The binder covers a mixed surface of strands, loops and short helical stretches on the zebrafish UPF0538 protein C2orf76 homolog. The site includes a hydrophobic patch, several charged side chains and the target's C-terminal tail.

Target sequence: MMCDRAVLTVRLVRSFEHRNFKPLVFKDVNLDQTVDEFISFVKQDISVRAGLPPPFRKFDYDTLKIIHQAHGAKTNELVMSLEDDEKLILREGCRLRACGVANETELAFFKMTDYIKFKADPHSEW

Starting antibody Fv: VH: EVQLVQSGAEVKKPGESLKISCKGSGYTFTESHIGWVRQMPGKGLEWMGIISPRSSKIRYSPSFQGQVTISADKSITTAYLQWSSLKASDTAMYYCAREGGIFSPEGFHWGQGTLVTVSS VL: DIVMTQTPLSSPVTLGQPASISCRSSQSLYDEDYIIRLYWLQQRPGQPPRLLIYEGSRLASGVPDRFSGSGAGTDFTLKISRVEAEDVGVYYCMQILKPPKTFGGGTKVEIK

The two are predicted to dock like this:
Amino acid sequence: MMCDRAVLTVRLVRSFEHRNFKPLVFKDVNLDQTVDEFISFVKQDISVRAGLPPPFRKFDYDTLKIIHQAHGAKTNELVMSLEDDEKLILREGCRLRACGVANETELAFFKMTDYIKFKADPHSEW
Amino acid sequence: EVQLVQSGAEVKKPGESLKISCKGSGYTFTESHIGWVRQMPGKGLEWMGIISPRSSKIRYSPSFQGQVTISADKSITTAYLQWSSLKASDTAMYYCAREGGIFSPEGFHWGQGTLVTVSS
Amino acid sequence: DIVMTQTPLSSPVTLGQPASISCRSSQSLYDEDYIIRLYWLQQRPGQPPRLLIYEGSRLASGVPDRFSGSGAGTDFTLKISRVEAEDVGVYYCMQILKPPKTFGGGTKVEIK
């Protein structure tokens, strides 16, 4: 059986309030691996990736969420809805494909405690 | 296409109230903040404040705190700037500006402006 | 408040020649993640401002590559490599590191 090879973009979110993120592209991703396995793979990549600033390298990201273009908005902008976590947050023990991840899926990778804090009082520091 | 459409020009007398509007379209209104900027005739730009339509939280520049009211109605994707009592010194062009969402750092779109003229 | 100081106030330039605009902030514009929180804006006559450069040096979508931004810390520069007629207008730097957001005083670019 040929593994489904996917290209995924993972946006490392250092800060929601400051919109600080770094996009990383991963090629040849096996969508039949678990969320846990993929998180481990991404964390290993971060630990050795050249050019990643220290704040992004040392941060304890723990949660993946699917991001997508806003429905009906005639723009390239990606959004992360704050109201559909049950659908879009990748659950541990789930396979990437079963969680809705497909080729060219955009993901946010962040610390859940930061996300909960941001959801409780969403604001931009500018 | 992201658009911010502002209400039309206003000619007012000192002491009158005024509420001008900024309607956003082409993006998810609650995923972005709306700021207001004043440009006095022949002058530069001054940041007045910003609102989160999702939370209704507002931050004013100290120079404008207590001078204006910023608000939003997310059900009609509209932000507002309001004066309870206009002064002649409020004569200016007023812009609304949309800051892009979390993943759109270059998303900084401006309305066409609303000219407010306050004179006796 | 972070004070933004722009020079020059006016930059008359011959078509096809370069222009350079300086902006200095009263404190560093690096945030905690080493990102420069500076915009450059263009305001053509009779138009609202539009974003040219974000994060100090990154070109916004649809902006010609004759525009470039550089600088670090407190000193920033916007350059136009070859000025065209459509580049006439007022250019502002804007810090977005700390509220209140503040602008430079503006630099008028005009064709002489």

Numbering is sequential along each chain, not by an antibody scheme. Binder residues are marked heavy or light, and all others belong to the target. Every structure and every effect on binding described here comes from computation, not from an experiment.

At the start, heavy F103 in CDR-H3 rests in the patch around target V13, F21, I67 and M80, while CDR-L1 gathers around target N20. Each mutant is compared with the parent sequence, meaning the best design so far.

Heavy E99F with light I96V is predicted to be tolerated, and the parent sequence stays. In CDR-H3, heavy 99 trades a salt bridge with target R19 for aromatic contact with W126. In CDR-L3, the shorter valine gives up a marginal contact with the tail. The gains and losses may roughly cancel.

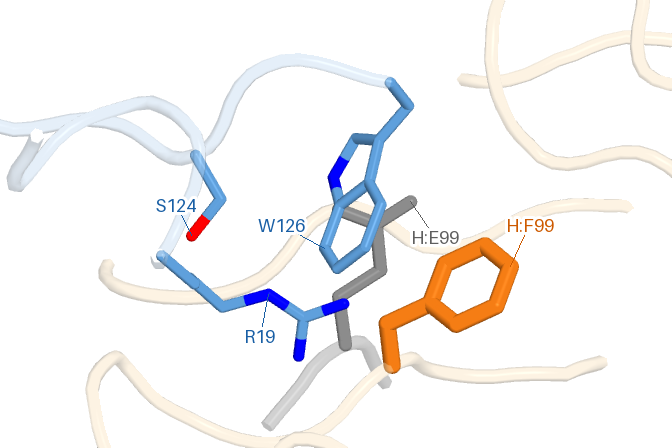
Heavy E99F, with the old side chain in gray, the new one in orange, and target R19, S124 and W126 in blue. Dashes in these pictures mark polar contacts in a single prediction; only those that persist from model to model count as bonds in the text.

Heavy G26D/T28Y/R59D is a poorer predicted binder and is dropped. The CDR-H1 tyrosine gains contact with target E77, L78 and V79 and hydrogen bonds to the nearby backbone. However, heavy D26 lies close to the like-charged E77, and heavy D59 in CDR-H2 holds no steady contact. Repulsion may outweigh the added packing, though the mutations are not separated.

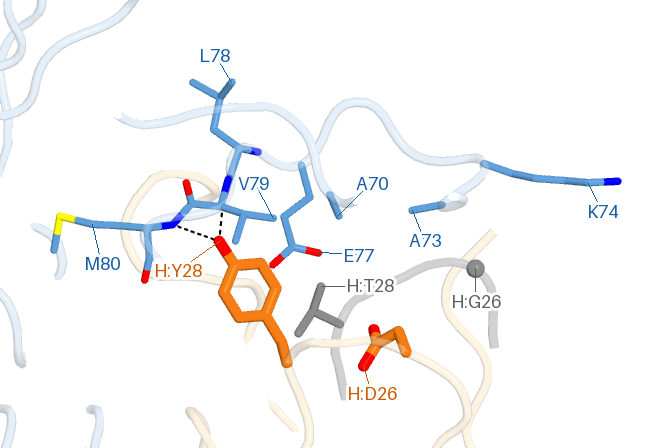
Heavy T28Y and G26D beside target A73, K74, E77, L78, V79 and M80.

With light I96R, predicted affinity is essentially unchanged, so the mutation is not kept. Where isoleucine only grazes the tail, arginine hydrogen bonds to target S124. It also brings a positive charge near R19, which plausibly offsets the new bond.

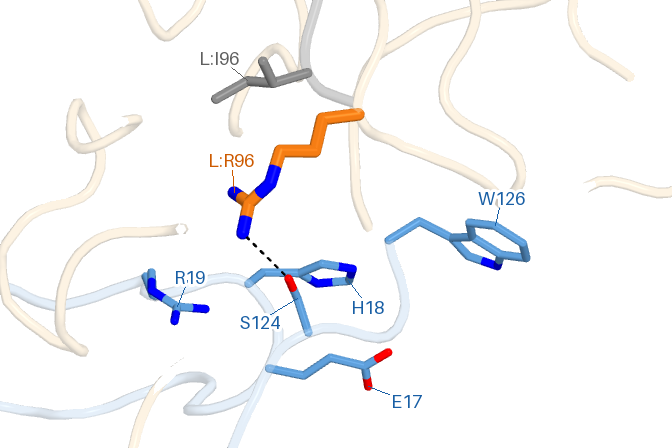
Light I96R with target H18, R19, S124 and W126.

Light R37K is predicted to be advantageous and enters the parent sequence. In CDR-L1, lysine makes the same hydrogen bonds as arginine, to target N20 and the backbone of H18. Elsewhere, heavy R59 gains contact with W126. The local contacts do not explain the improvement.

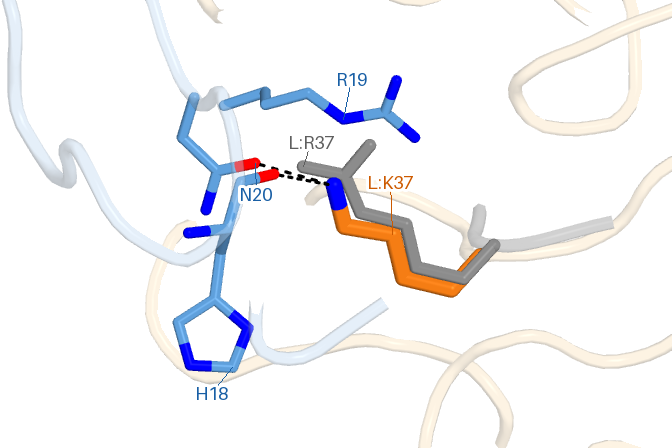
Light R37K next to target H18, R19 and N20.

Heavy H33L with light P99G leaves the modelled interface about as good as before, and neither is retained. Leucine in CDR-H1 lies against target H123 and S124 as histidine does, and a backbone hydrogen bond to H123 replaces the bond to S124. Glycine in CDR-L3 loses most of proline's contact with W126, apparently at little net cost.

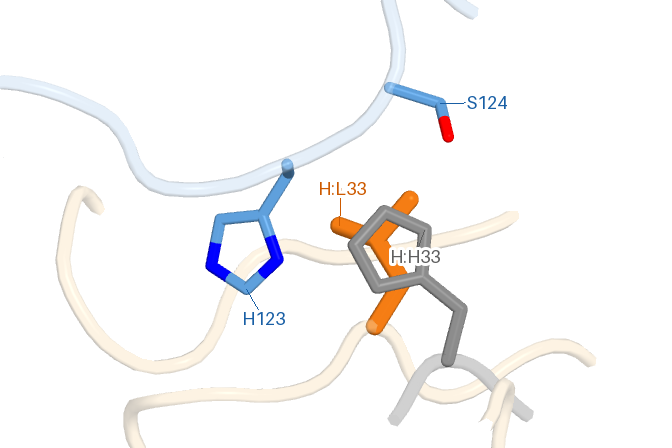
Heavy H33L against target H123 and S124.

Heavy H33Y/R59N is predicted to be tolerated, without displacing the parent sequence. Tyrosine reaches target F118 and P122, and asparagine exchanges a salt bridge with E125 for hydrogen bonds along the tail's backbone. Meanwhile heavy E99 loses its salt bridge with R19, so the new contacts may only compensate for lost charge pairs.

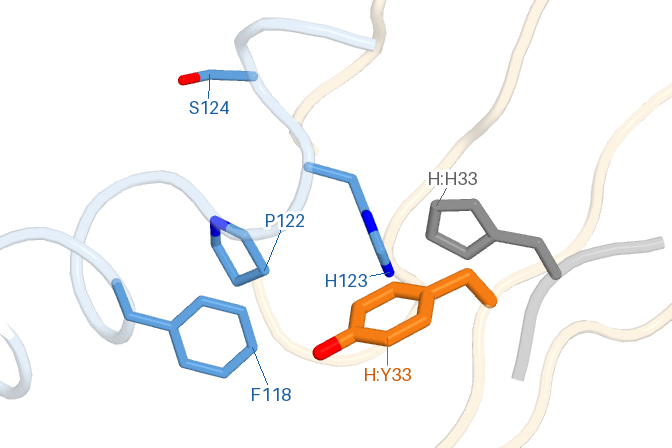
Heavy H33Y among target F118, P122, H123 and S124.

For heavy H33G/I58T, predicted affinity increases, and both mutations are carried forward. Glycine keeps only a faint contact with target H123, and the CDR-H2 threonine just brushes W126. Heavy S52, however, now hydrogen bonds to D121 and sits against H123. Removing the side chain at heavy 33 may let CDR-H2 settle onto the tail in a way that histidine, leucine and tyrosine do not, but neither mutation is tested alone.

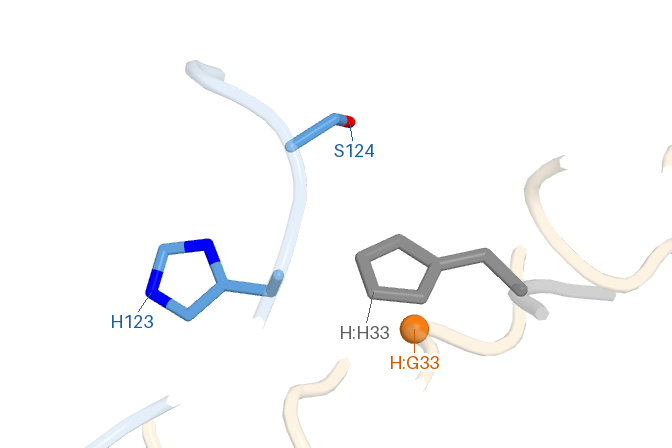
Heavy H33G near target H123 and S124.

Heavy E31Y with light I35F/R58K is a better predicted binder and becomes the parent sequence. In CDR-H1, glutamate contacts target L82 and P122, whereas tyrosine lies along V79, S81 and L82 and hydrogen bonds to the L82 backbone. Light F35 in CDR-L1 keeps isoleucine's contacts with N20 and F56 and adds K22. Light 58, in CDR-L2, has no steady target contact in either form, so the broader aromatic surfaces are the likelier contributors.

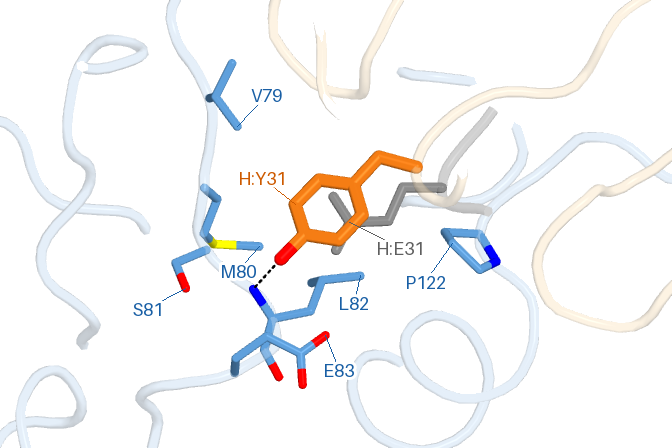
Heavy E31Y along target V79 to E83, with P122 also drawn.

Heavy Y31V with light K37T/K101Y is predicted to be severely damaging and is discarded. The model cannot place this mutant reliably, so there are no new contacts to interpret. The replaced side chains serve separate areas: heavy Y31 covers target V79, S81 and L82, light K37 bonds to H18 and N20, and light K101 in CDR-L3 leans on W126. The damage cannot be assigned to any one mutation.

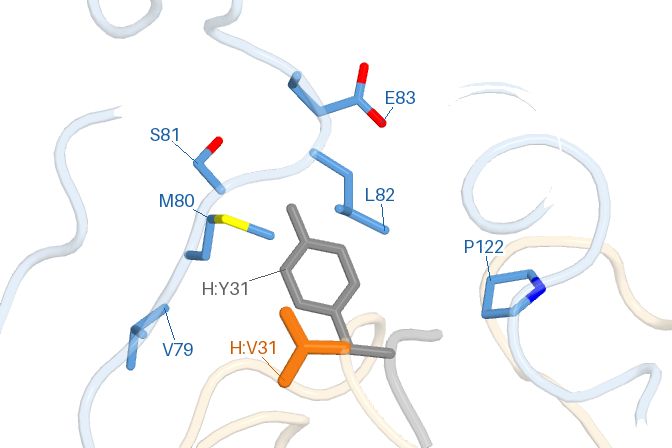
Heavy Y31V with target V79, S81, L82 and P122.

Heavy I102V with light Y34M is about equally likely to bind, by the model, and is not adopted. The CDR-H3 valine stays on target F16 and touches F118 in place of R19. Methionine in CDR-L1 loses tyrosine's contact with P55. That contact may be minor, or balanced by a new hydrogen bond from heavy S104 to E77.

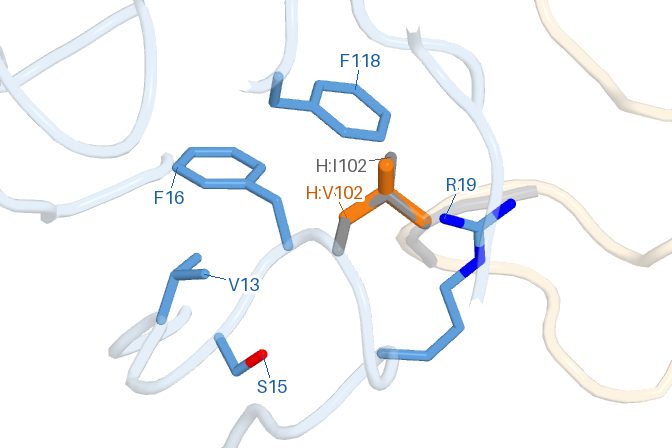
Heavy I102V near target F16, R19 and F118.

With the reversion heavy Y31E, the modelled interface deteriorates, so tyrosine stays. Glutamate still touches target L82 and bonds to its backbone, but no longer covers V79 and S81. This single mutation isolates the value of the tyrosine, probably because its ring suits this partly hydrophobic loop better than a carboxylate does.

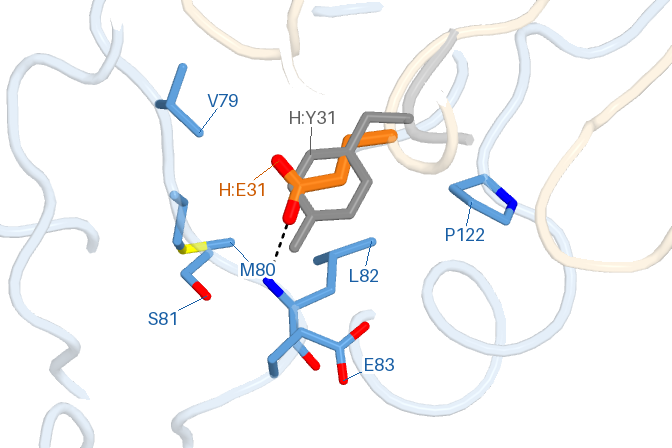
Heavy Y31E beside target V79, S81, L82 and E83.

Predicted affinity decreases sharply for heavy I102V with light F35I/K101Y, and the parent sequence stands. Light I35 keeps target F56 but loses N20 and K22. Light Y101 stays on W126 and adds hydrogen bonds to the tail, while heavy V102 moves toward V13 and F21. The whole binder shifts, separating heavy Y31 from V79 and breaking the bond between heavy S52 and D121. Light K101Y is shared with the earlier severe loss, which makes it a suspect, although an unproven one.

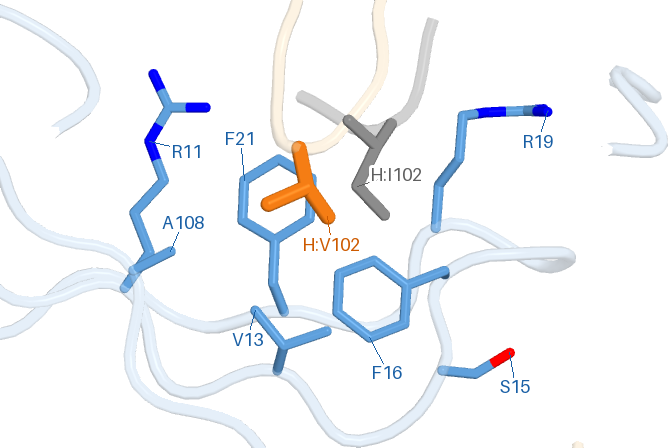
Heavy I102V among target R11, V13, F16, R19 and F21.

Light Y34F is predicted to be tolerated and is not carried forward. Phenylalanine rests on target P55 just as tyrosine does, suggesting that the hydroxyl contributes little.

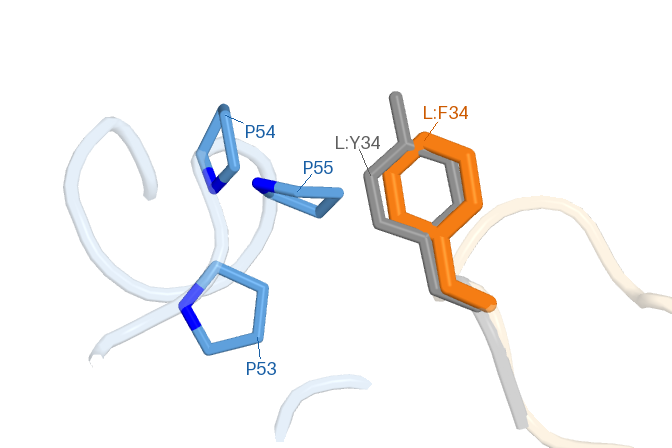
Light Y34F alongside target P53, P54 and P55.

Light Y34G/F35I/P99G makes no clear difference to predicted affinity, leaving the parent sequence in place. Light G34 loses target P55, and light I35 retains only N20. Light G99 replaces proline's packing with a backbone hydrogen bond to W126, and heavy Y31 gains a bond to S81, which may compensate. Both light F35I and heavy I102V have now appeared in neutral mutants, adding to the suspicion of light K101Y.

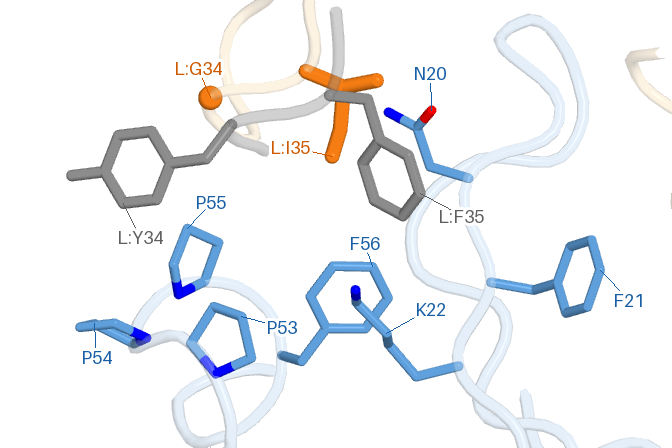
Light F35I and Y34G with target N20, K22, P55 and F56.

The best design overall carries heavy E31Y/H33G/I58T and light I35F/R37K/R58K. It is a far better predicted binder than the start, and its interface is modelled with confidence.

Final sequence: VH: EVQLVQSGAEVKKPGESLKISCKGSGYTFTYSGIGWVRQMPGKGLEWMGIISPRSSKTRYSPSFQGQVTISADKSITTAYLQWSSLKASDTAMYYCAREGGIFSPEGFHWGQGTLVTVSS VL: DIVMTQTPLSSPVTLGQPASISCRSSQSLYDEDYFIKLYWLQQRPGQPPRLLIYEGSKLASGVPDRFSGSGAGTDFTLKISRVEAEDVGVYYCMQILKPPKTFGGGTKVEIK

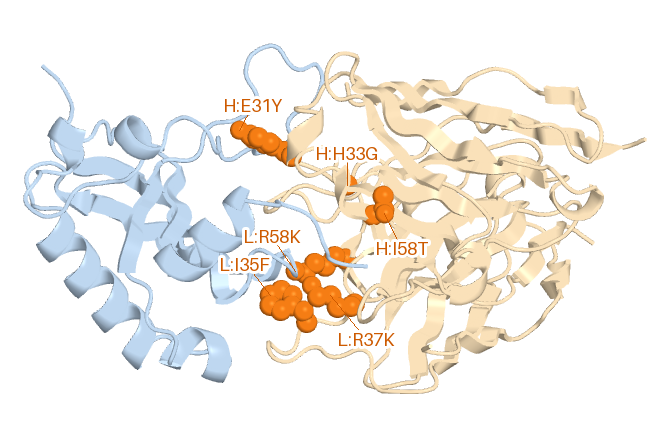
The final complex, with the target in pale blue, the binder in pale orange, and side chains that differ from the start as orange spheres.

On this target, the predictions favor a hydrophobic center surrounded by matched polar groups. Heavy F103 occupies the patch around V13, F21, I67 and M80. Heavy R54, R98 and E99 pair with target E83, E77 and R19 respectively, and light D33 pairs with R14. These roles are read from the modelled contacts, since only heavy E99 is varied, and its replacement is tolerated in a double mutant.

The clearest preferences are tyrosine over glutamate at heavy 31, against target V79 to L82, and lysine over arginine at light 37, beside H18 and N20. Glycine at heavy 33 with threonine at heavy 58 is favored near the tail. Phenylalanine at light 35 fits but appears replaceable, and light 34 and 99 are permissive.

The predictions argue against placing like charges near target E77 or R19, and against tyrosine in place of light K101 beside W126, though the harmful cases all involve several mutations. Extra local contacts are no guarantee of a better predicted binder when they come with repulsion or a shift in the binder's position.